# Antibody variants against a cyanobacterial DUF4926 protein

The target is a DUF4926 domain-containing protein from Cyanobacteriota: MIEPQLFDVIELLVDLPEFNLSLGARGAIVDCYSDGNYEIEFSDRDGETIALCTLSSNQFVVVWQAQTKRWLLVSEQLATVVDRLSEEEQKQVLNFALSLCQK

The starting antibody Fv, with heavy (HC) and light (LC) chains each numbered sequentially: VH: EVQLVQSGAEVKKPGSSVKVSCKASGGTFRLSIFSWVRQAPGQGLEWMGGIIVLLDTANYAQKFQGRVTITADESTSTAYMELSSLRSEDTAVYYCARFETLGEFEISWGQGTLVTVSS VL: NFMLTQPHSVSESPGKTVTISCTRSSGNIYNGYLYWYQQRPGSAPTTVIYRNSNRASGVPDRFSGSIDSSSNSASLTISGLKTEDEADYYCQSLSVFGAIMVFGGGTKLTVL

This is the structural model for those sequences.
Amino acid sequence: MIEPQLFDVIELLVDLPEFNLSLGARGAIVDCYSDGNYEIEFSDRDGETIALCTLSSNQFVVVWQAQTKRWLLVSEQLATVVDRLSEEEQKQVLNFALSLCQK
Amino acid sequence: EVQLVQSGAEVKKPGSSVKVSCKASGGTFRLSIFSWVRQAPGQGLEWMGGIIVLLDTANYAQKFQGRVTITADESTSTAYMELSSLRSEDTAVYYCARFETLGEFEISWGQGTLVTVSS
Amino acid sequence: NFMLTQPHSVSESPGKTVTISCTRSSGNIYNGYLYWYQQRPGSAPTTVIYRNSNRASGVPDRFSGSIDSSSNSASLTISGLKTEDEADYYCQSLSVFGAIMVFGGGTKLTVL
Repeated sequence: MIEPQLFDVIELLVDLPEFNLSLGARGAIVDCYSDGNYEIEFSDRDGETIALCTLSSNQFVVVWQAQTKRWLLVSEQLATVVDRLSEEEQKQVLNFALSLCQK
Repeated sequence: EVQLVQSGAEVKKPGSSVKVSCKASGGTFRLSIFSWVRQAPGQGLEWMGGIIVLLDTANYAQKFQGRVTITADESTSTAYMELSSLRSEDTAVYYCARFETLGEFEISWGQGTLVTVSS
Repeated sequence: NFMLTQPHSVSESPGKTVTISCTRSSGNIYNGYLYWYQQRPGSAPTTVIYRNSNRASGVPDRFSGSIDSSSNSASLTISGLKTEDEADYYCQSLSVFGAIMVFGGGTKLTVL
């Protein structure tokens, strides 16, 4: 599994209305805590920091990996999210994916 | 123990360039943020720019954009700041600073480098 | 872009307590990591507080840093003032991913 690391770019999987941030917002990991939480810095399009938040790994997905300087494939992102789901939810995702293959 | 040793004082003519070095020892150089800060006589601290070593990406204060270049060399554990098109108002002490990401972003300061620009 | 505003000077007697403020003009004070530096004439700055409230190595317990979101400011508090505390004090905000520092204008502390 892709483990989030310092300076990785992430996308939110949840809304954070207290910070005026929506699902899909991008931020950068600026610290990795020993309890498995992460400090995330969110910026506007001008590069100005608009939020500095502590998040758990289930609230985001890594989209750009700093150590390799590469964008993660959608399939890699999907694997990370699916691994957090229950077996029943995983079956629902699989069924949906199979239905797309039949088109 | 993190230590930063800067290159020595320089006297420069207007229109020339200066390149100041900042040799780091201790800590993990690759996981550092280096910043360059100057102080003109009798004035406060002025940020010039900084670099995230791992990403090899630098940002510059708007005032210095186009005149300053900040780099880092992992093989020698040395950060550099080059300021071009020097003017008399660039006379200042130039400091490097290092933020240690593995030390909760504790900062270390270099000893400073006096750059004098005189005609 | 934002500014950090400090009082130009503060003064207080030995043994007393002084608080130096650092107010952020726009955006949340918690949007960056907050630092405090002490600078004596002719010397490089030295770190007093890093990352909001951590004392740097060798800094006495009488120095403390705090953040107040309601006033959008940081404070450096020095209790039990000593004459050796007379110096310029700067606050500074770090935006980590951009490697951007924003400095306050500095505060001259006089210990009378």

All structures and binding outcomes here come from computational prediction, not measurement.

## Round 1: LC Arg51Tyr

The model suggests that LC Arg51Tyr leaves affinity lower than before. Arginine in this CDR-L2 position forms a salt bridge with target Asp31 and a hydrogen bond with target Tyr33. The variant cannot be placed reliably, but losing the positive charge opposite an aspartate is a plausible cost. The starting design remains the parent sequence.

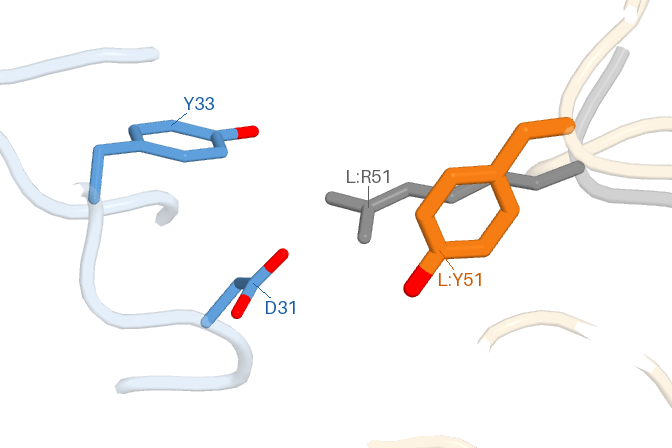
LC Arg51Tyr overlaid on the parent's pose, with the old side chain gray, the new one orange, and target Asp31 and Tyr33 blue. In every panel, a dashed line is a polar contact in that particular model; the discussion ignores those that don't recur across predictions.

## Round 2: HC Thr101Pro

Introducing HC Thr101Pro is predicted to raise binding. In CDR-H3, threonine rests against target Leu6 and Phe7, whereas proline keeps only Leu6. Elsewhere, HC Leu31 gains contact with target Leu6 and HC Leu54 with target Ala66, while LC Ser95 loses its hydrogen bond to target Glu41. Proline restricts the backbone and may favor a better-fitting loop shape. The replacement is kept.

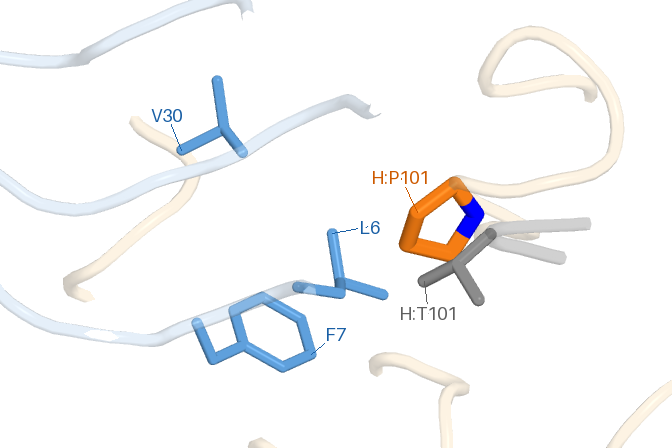
HC Thr101Pro with target Leu6, Phe7 and Val30.

## Round 3: HC Pro101His

Following HC Pro101His, the antibody is expected to bind far more weakly. Proline's compact ring sits against target Leu6, and the larger, more polar histidine may fit poorly there, although its placement is too uncertain to tell. Proline stays.

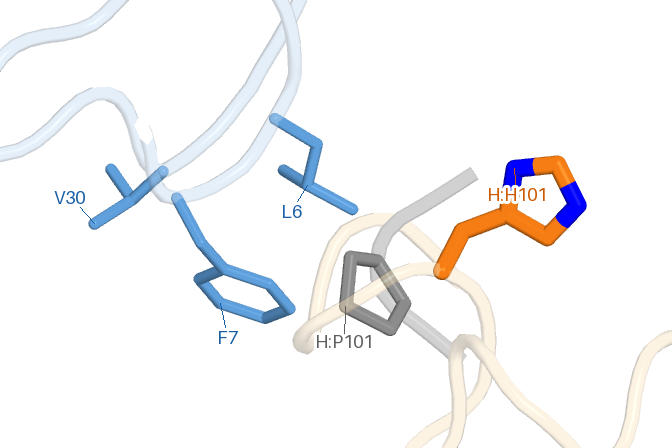
HC Pro101His overlaid on the parent's pose, with target Leu6, Phe7 and Val30.

## Round 4: LC Asn31Phe

With LC Asn31Phe, the modelled association seems to deteriorate sharply. This CDR-L1 asparagine lies against target Thr49 and hydrogen-bonds to the backbone of target Thr49 and Ile50. The variant's contacts are uncertain, but a phenylalanine side chain cannot supply those bonds, which probably contributes. The parent sequence is unchanged.

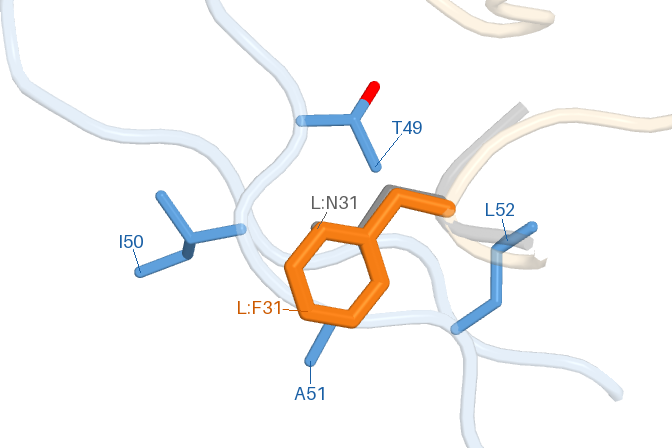
LC Asn31Phe with target Thr49, Ile50, Ala51 and Leu52.

## Round 5: LC Tyr33Arg

The antibody with LC Tyr33Arg should, by prediction, bind more avidly than the parent sequence. The CDR-L1 tyrosine leans on target Leu52; arginine instead forms a salt bridge with target Glu39 and a hydrogen bond to the backbone of target Val30. A long, positive side chain appears to suit this acidic spot.

HC Asn59 also gains a hydrogen bond to the backbone of target Asp46, and HC Pro101 and Leu102 reach target Phe7 and Leu6, respectively. HC Phe105 loses contact with target Val30. Arginine is carried forward.

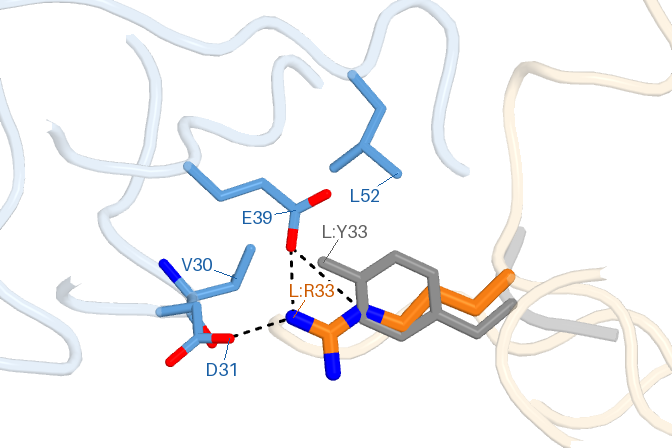
LC Tyr33Arg with target Val30, Asp31, Glu39 and Leu52.

## Round 6: HC Asp56Gly

With HC Asp56Gly, affinity is expected to decrease greatly. The CDR-H2 aspartate only grazes target Lys69, and the variant yields no dependable complex, so contacts do not explain a loss this large. Lost charge attraction or a looser loop could be responsible. Aspartate is retained.

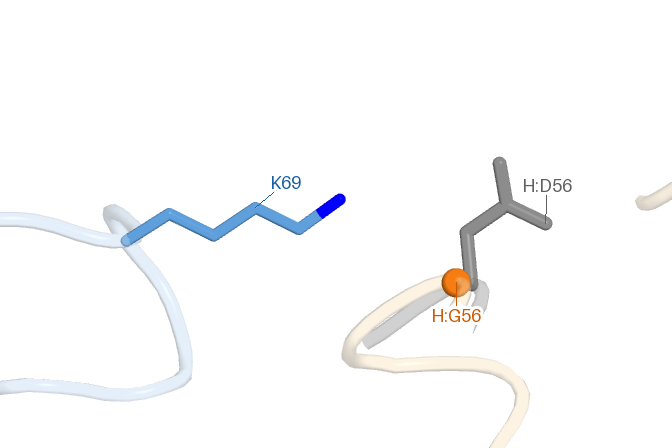
HC Asp56Gly overlaid on the parent's pose, with target Lys69.

## Round 7: HC Pro101His

The model suggests that HC Pro101His, now alongside LC Arg33, leaves affinity much lower than before. Proline touches target Leu6 and Phe7, but histidine keeps only Leu6. HC Leu102 loses contact with target Leu6 and Cys32, as does LC Phe2 with target Glu48. A new salt bridge between LC Arg33 and target Asp31 apparently cannot offset the lost packing. The replacement is dropped.

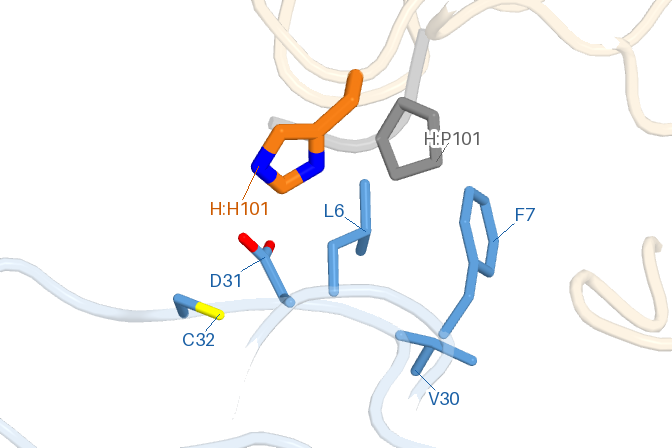
HC Pro101His with target Leu6, Phe7, Val30, Asp31 and Cys32.

## Round 8: LC Arg33Asn

Introducing LC Arg33Asn is predicted to lower binding steeply. The shorter, neutral asparagine merely brushes target Leu52, giving up the salt bridge to target Glu39 and the bond to target Val30's backbone. HC Leu31 also loses target Leu6, and HC Leu54 loses target Ala66 and Lys69. Polarity alone seems no substitute for reach and charge, and arginine stays.

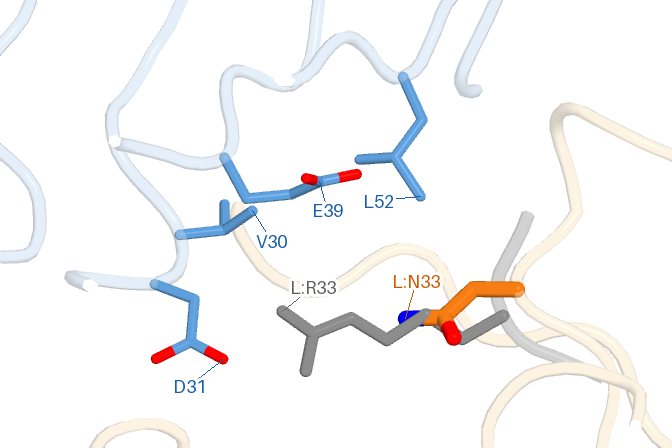
LC Arg33Asn with target Val30, Asp31, Glu39 and Leu52.

## Round 9: HC Ile33Trp

Following HC Ile33Trp, the antibody binds far more weakly in the model. This CDR-H1 isoleucine nestles against target Phe7. No trustworthy arrangement emerges for tryptophan, whose double ring, though hydrophobic, may be too bulky here. The parent sequence stands.

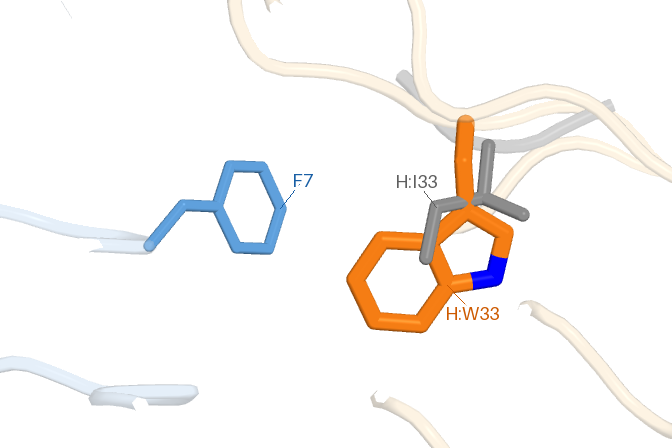
HC Ile33Trp with target Phe7.

## Round 10: LC Leu94Thr

With LC Leu94Thr, the computed association seems to deteriorate severely. Leucine makes only glancing contact with target Glu41 and Thr49, and the variant's position is unresolved, so contacts offer little explanation. Leucine may support CDR-L3, whose Val96 and Phe97 engage the target directly. The replacement is discarded.

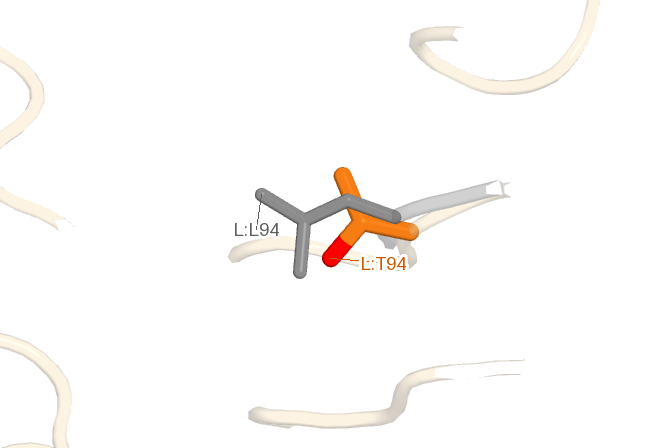
LC Leu94Thr, with no target residue close enough to draw.

## Round 11: LC Gly32Thr

The antibody with LC Gly32Thr is expected to bind more avidly than the parent sequence. Both residues just skim target Leu52, so contacts do not account for the gain. Threonine is less flexible than glycine and might steady its CDR-L1 neighbors, Asn31 and Arg33. It joins the parent sequence.

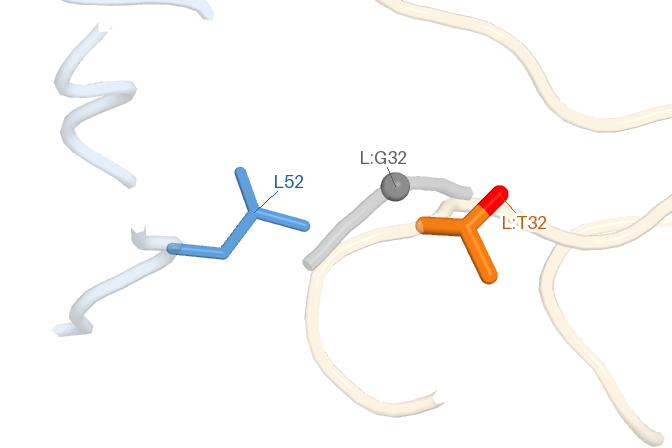
LC Gly32Thr with target Leu52.

## Round 12: HC Pro101Trp

With HC Pro101Trp, predicted affinity decreases sharply. Proline fits against target Leu6 and Phe7, while the tryptophan variant has no reliable placement. As with histidine, extra bulk and lost backbone restraint are both plausible causes. Proline remains.

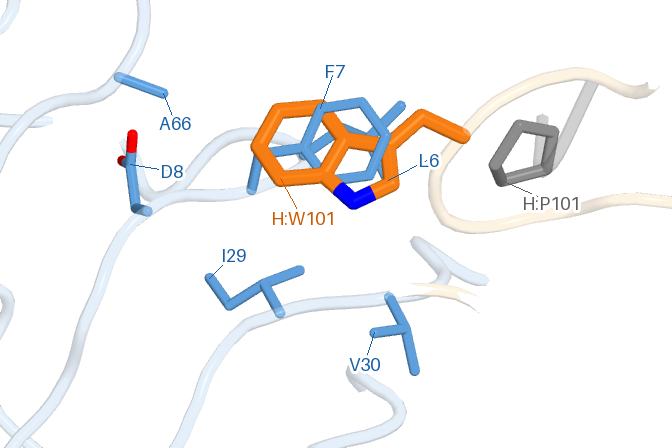
HC Pro101Trp overlaid on the parent's pose, with target Leu6, Phe7, Asp8, Ile29, Val30 and Ala66.

## Round 13: HC Leu55Tyr

The model suggests that HC Leu55Tyr leaves affinity far lower than before. The CDR-H2 leucine rests on target Trp64 and Ala66. Tyrosine keeps Trp64 but trades Ala66 for target Phe7, also hydrogen-bonding to its backbone.

HC Leu31 and LC Val96 gain contact with target Phe7, and LC Asn31 bonds to target Leu52's backbone. However, HC Ile52 loses target Phe7, and LC Arg33 loses its bond to target Val30. The larger ring may disturb the existing fit, a reminder that new contacts need not improve an interface. Leucine is retained.

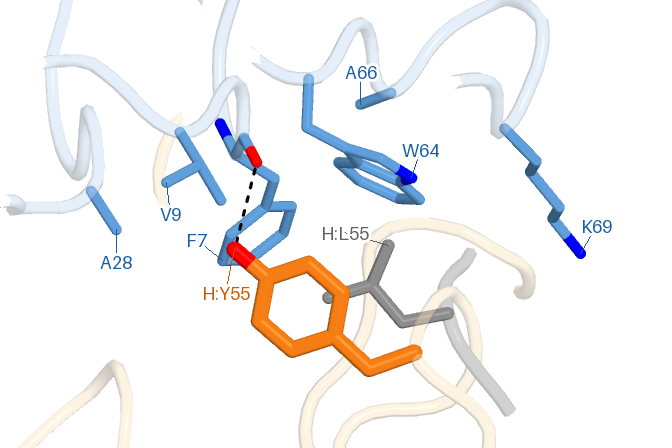
HC Leu55Tyr with target Phe7, Val9, Ala28, Trp64, Ala66 and Lys69.

## Round 14: HC Leu55Glu

Introducing HC Leu55Glu is predicted to lower binding greatly. Glutamate's contacts cannot be assigned with confidence, but burying a charge where leucine meets nonpolar target Trp64 and Ala66 would probably be costly. The parent sequence is unchanged.

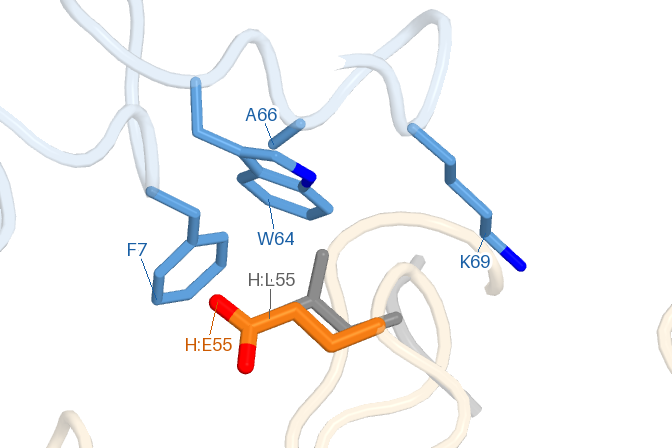
HC Leu55Glu with target Phe7, Trp64, Ala66 and Lys69.

## Round 15: HC Phe105Lys

Following HC Phe105Lys, the antibody is predicted to bind more strongly. Neither residue at this CDR-H3 position touches the target consistently, so contacts leave the gain unexplained. Longer-range attraction between lysine and the acidic target is one possibility. The replacement is kept.

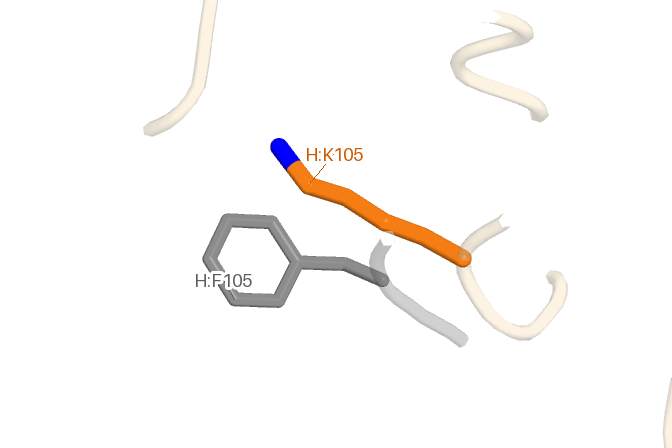
HC Phe105Lys, with no target residue close enough to draw.

## The resulting design

The best variant combines HC Thr101Pro/Phe105Lys with LC Gly32Thr/Tyr33Arg and is predicted to bind far better than the start, with a confidently modelled interface.

Its sequence: VH: EVQLVQSGAEVKKPGSSVKVSCKASGGTFRLSIFSWVRQAPGQGLEWMGGIIVLLDTANYAQKFQGRVTITADESTSTAYMELSSLRSEDTAVYYCARFEPLGEKEISWGQGTLVTVSS VL: NFMLTQPHSVSESPGKTVTISCTRSSGNIYNTRLYWYQQRPGSAPTTVIYRNSNRASGVPDRFSGSIDSSSNSASLTISGLKTEDEADYYCQSLSVFGAIMVFGGGTKLTVL

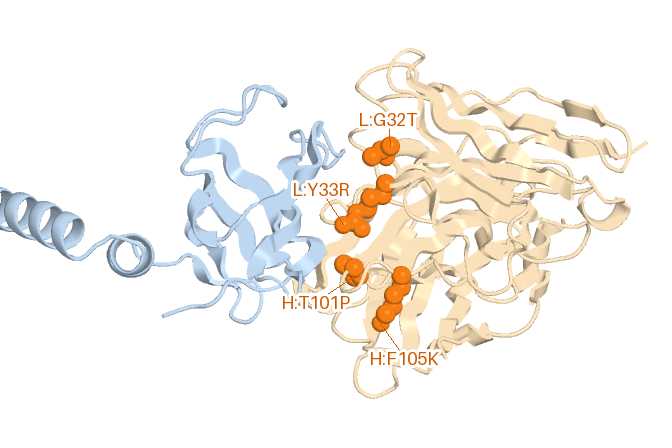
The final complex, with the target pale blue, the antibody pale orange, and side chains that differ from the start as orange spheres.

## What this target wants from a binder

The predictions favor modestly sized nonpolar side chains on the heavy chain. HC Ile33, Ile52, Leu54 and Pro101 gather around target Phe7, joined by the aromatic LC Phe97. HC Leu31, Pro101 and Leu102 cover target Leu6, while HC Leu55 meets target Trp64 and Ala66.

On the light chain, they favor positive charge and hydrogen bonding. LC Arg33 and Arg51 both pair with target Glu39 in the final model. LC Asn31 bonds to target Ile50's backbone, LC Ser95 to target Thr49, and the backbones of LC Val96 and Phe97 to target Glu41. HC Asp56 and Lys105 and LC Thr32 and Leu94 are also preferred, despite little or no direct contact.

The predictions argue against aromatic bulk at HC positions 33, 55 and 101 or LC position 31, negative charge at HC position 55, and neutral replacements for either LC arginine. Glycine at HC position 56 and threonine at LC position 94 are likewise disfavored.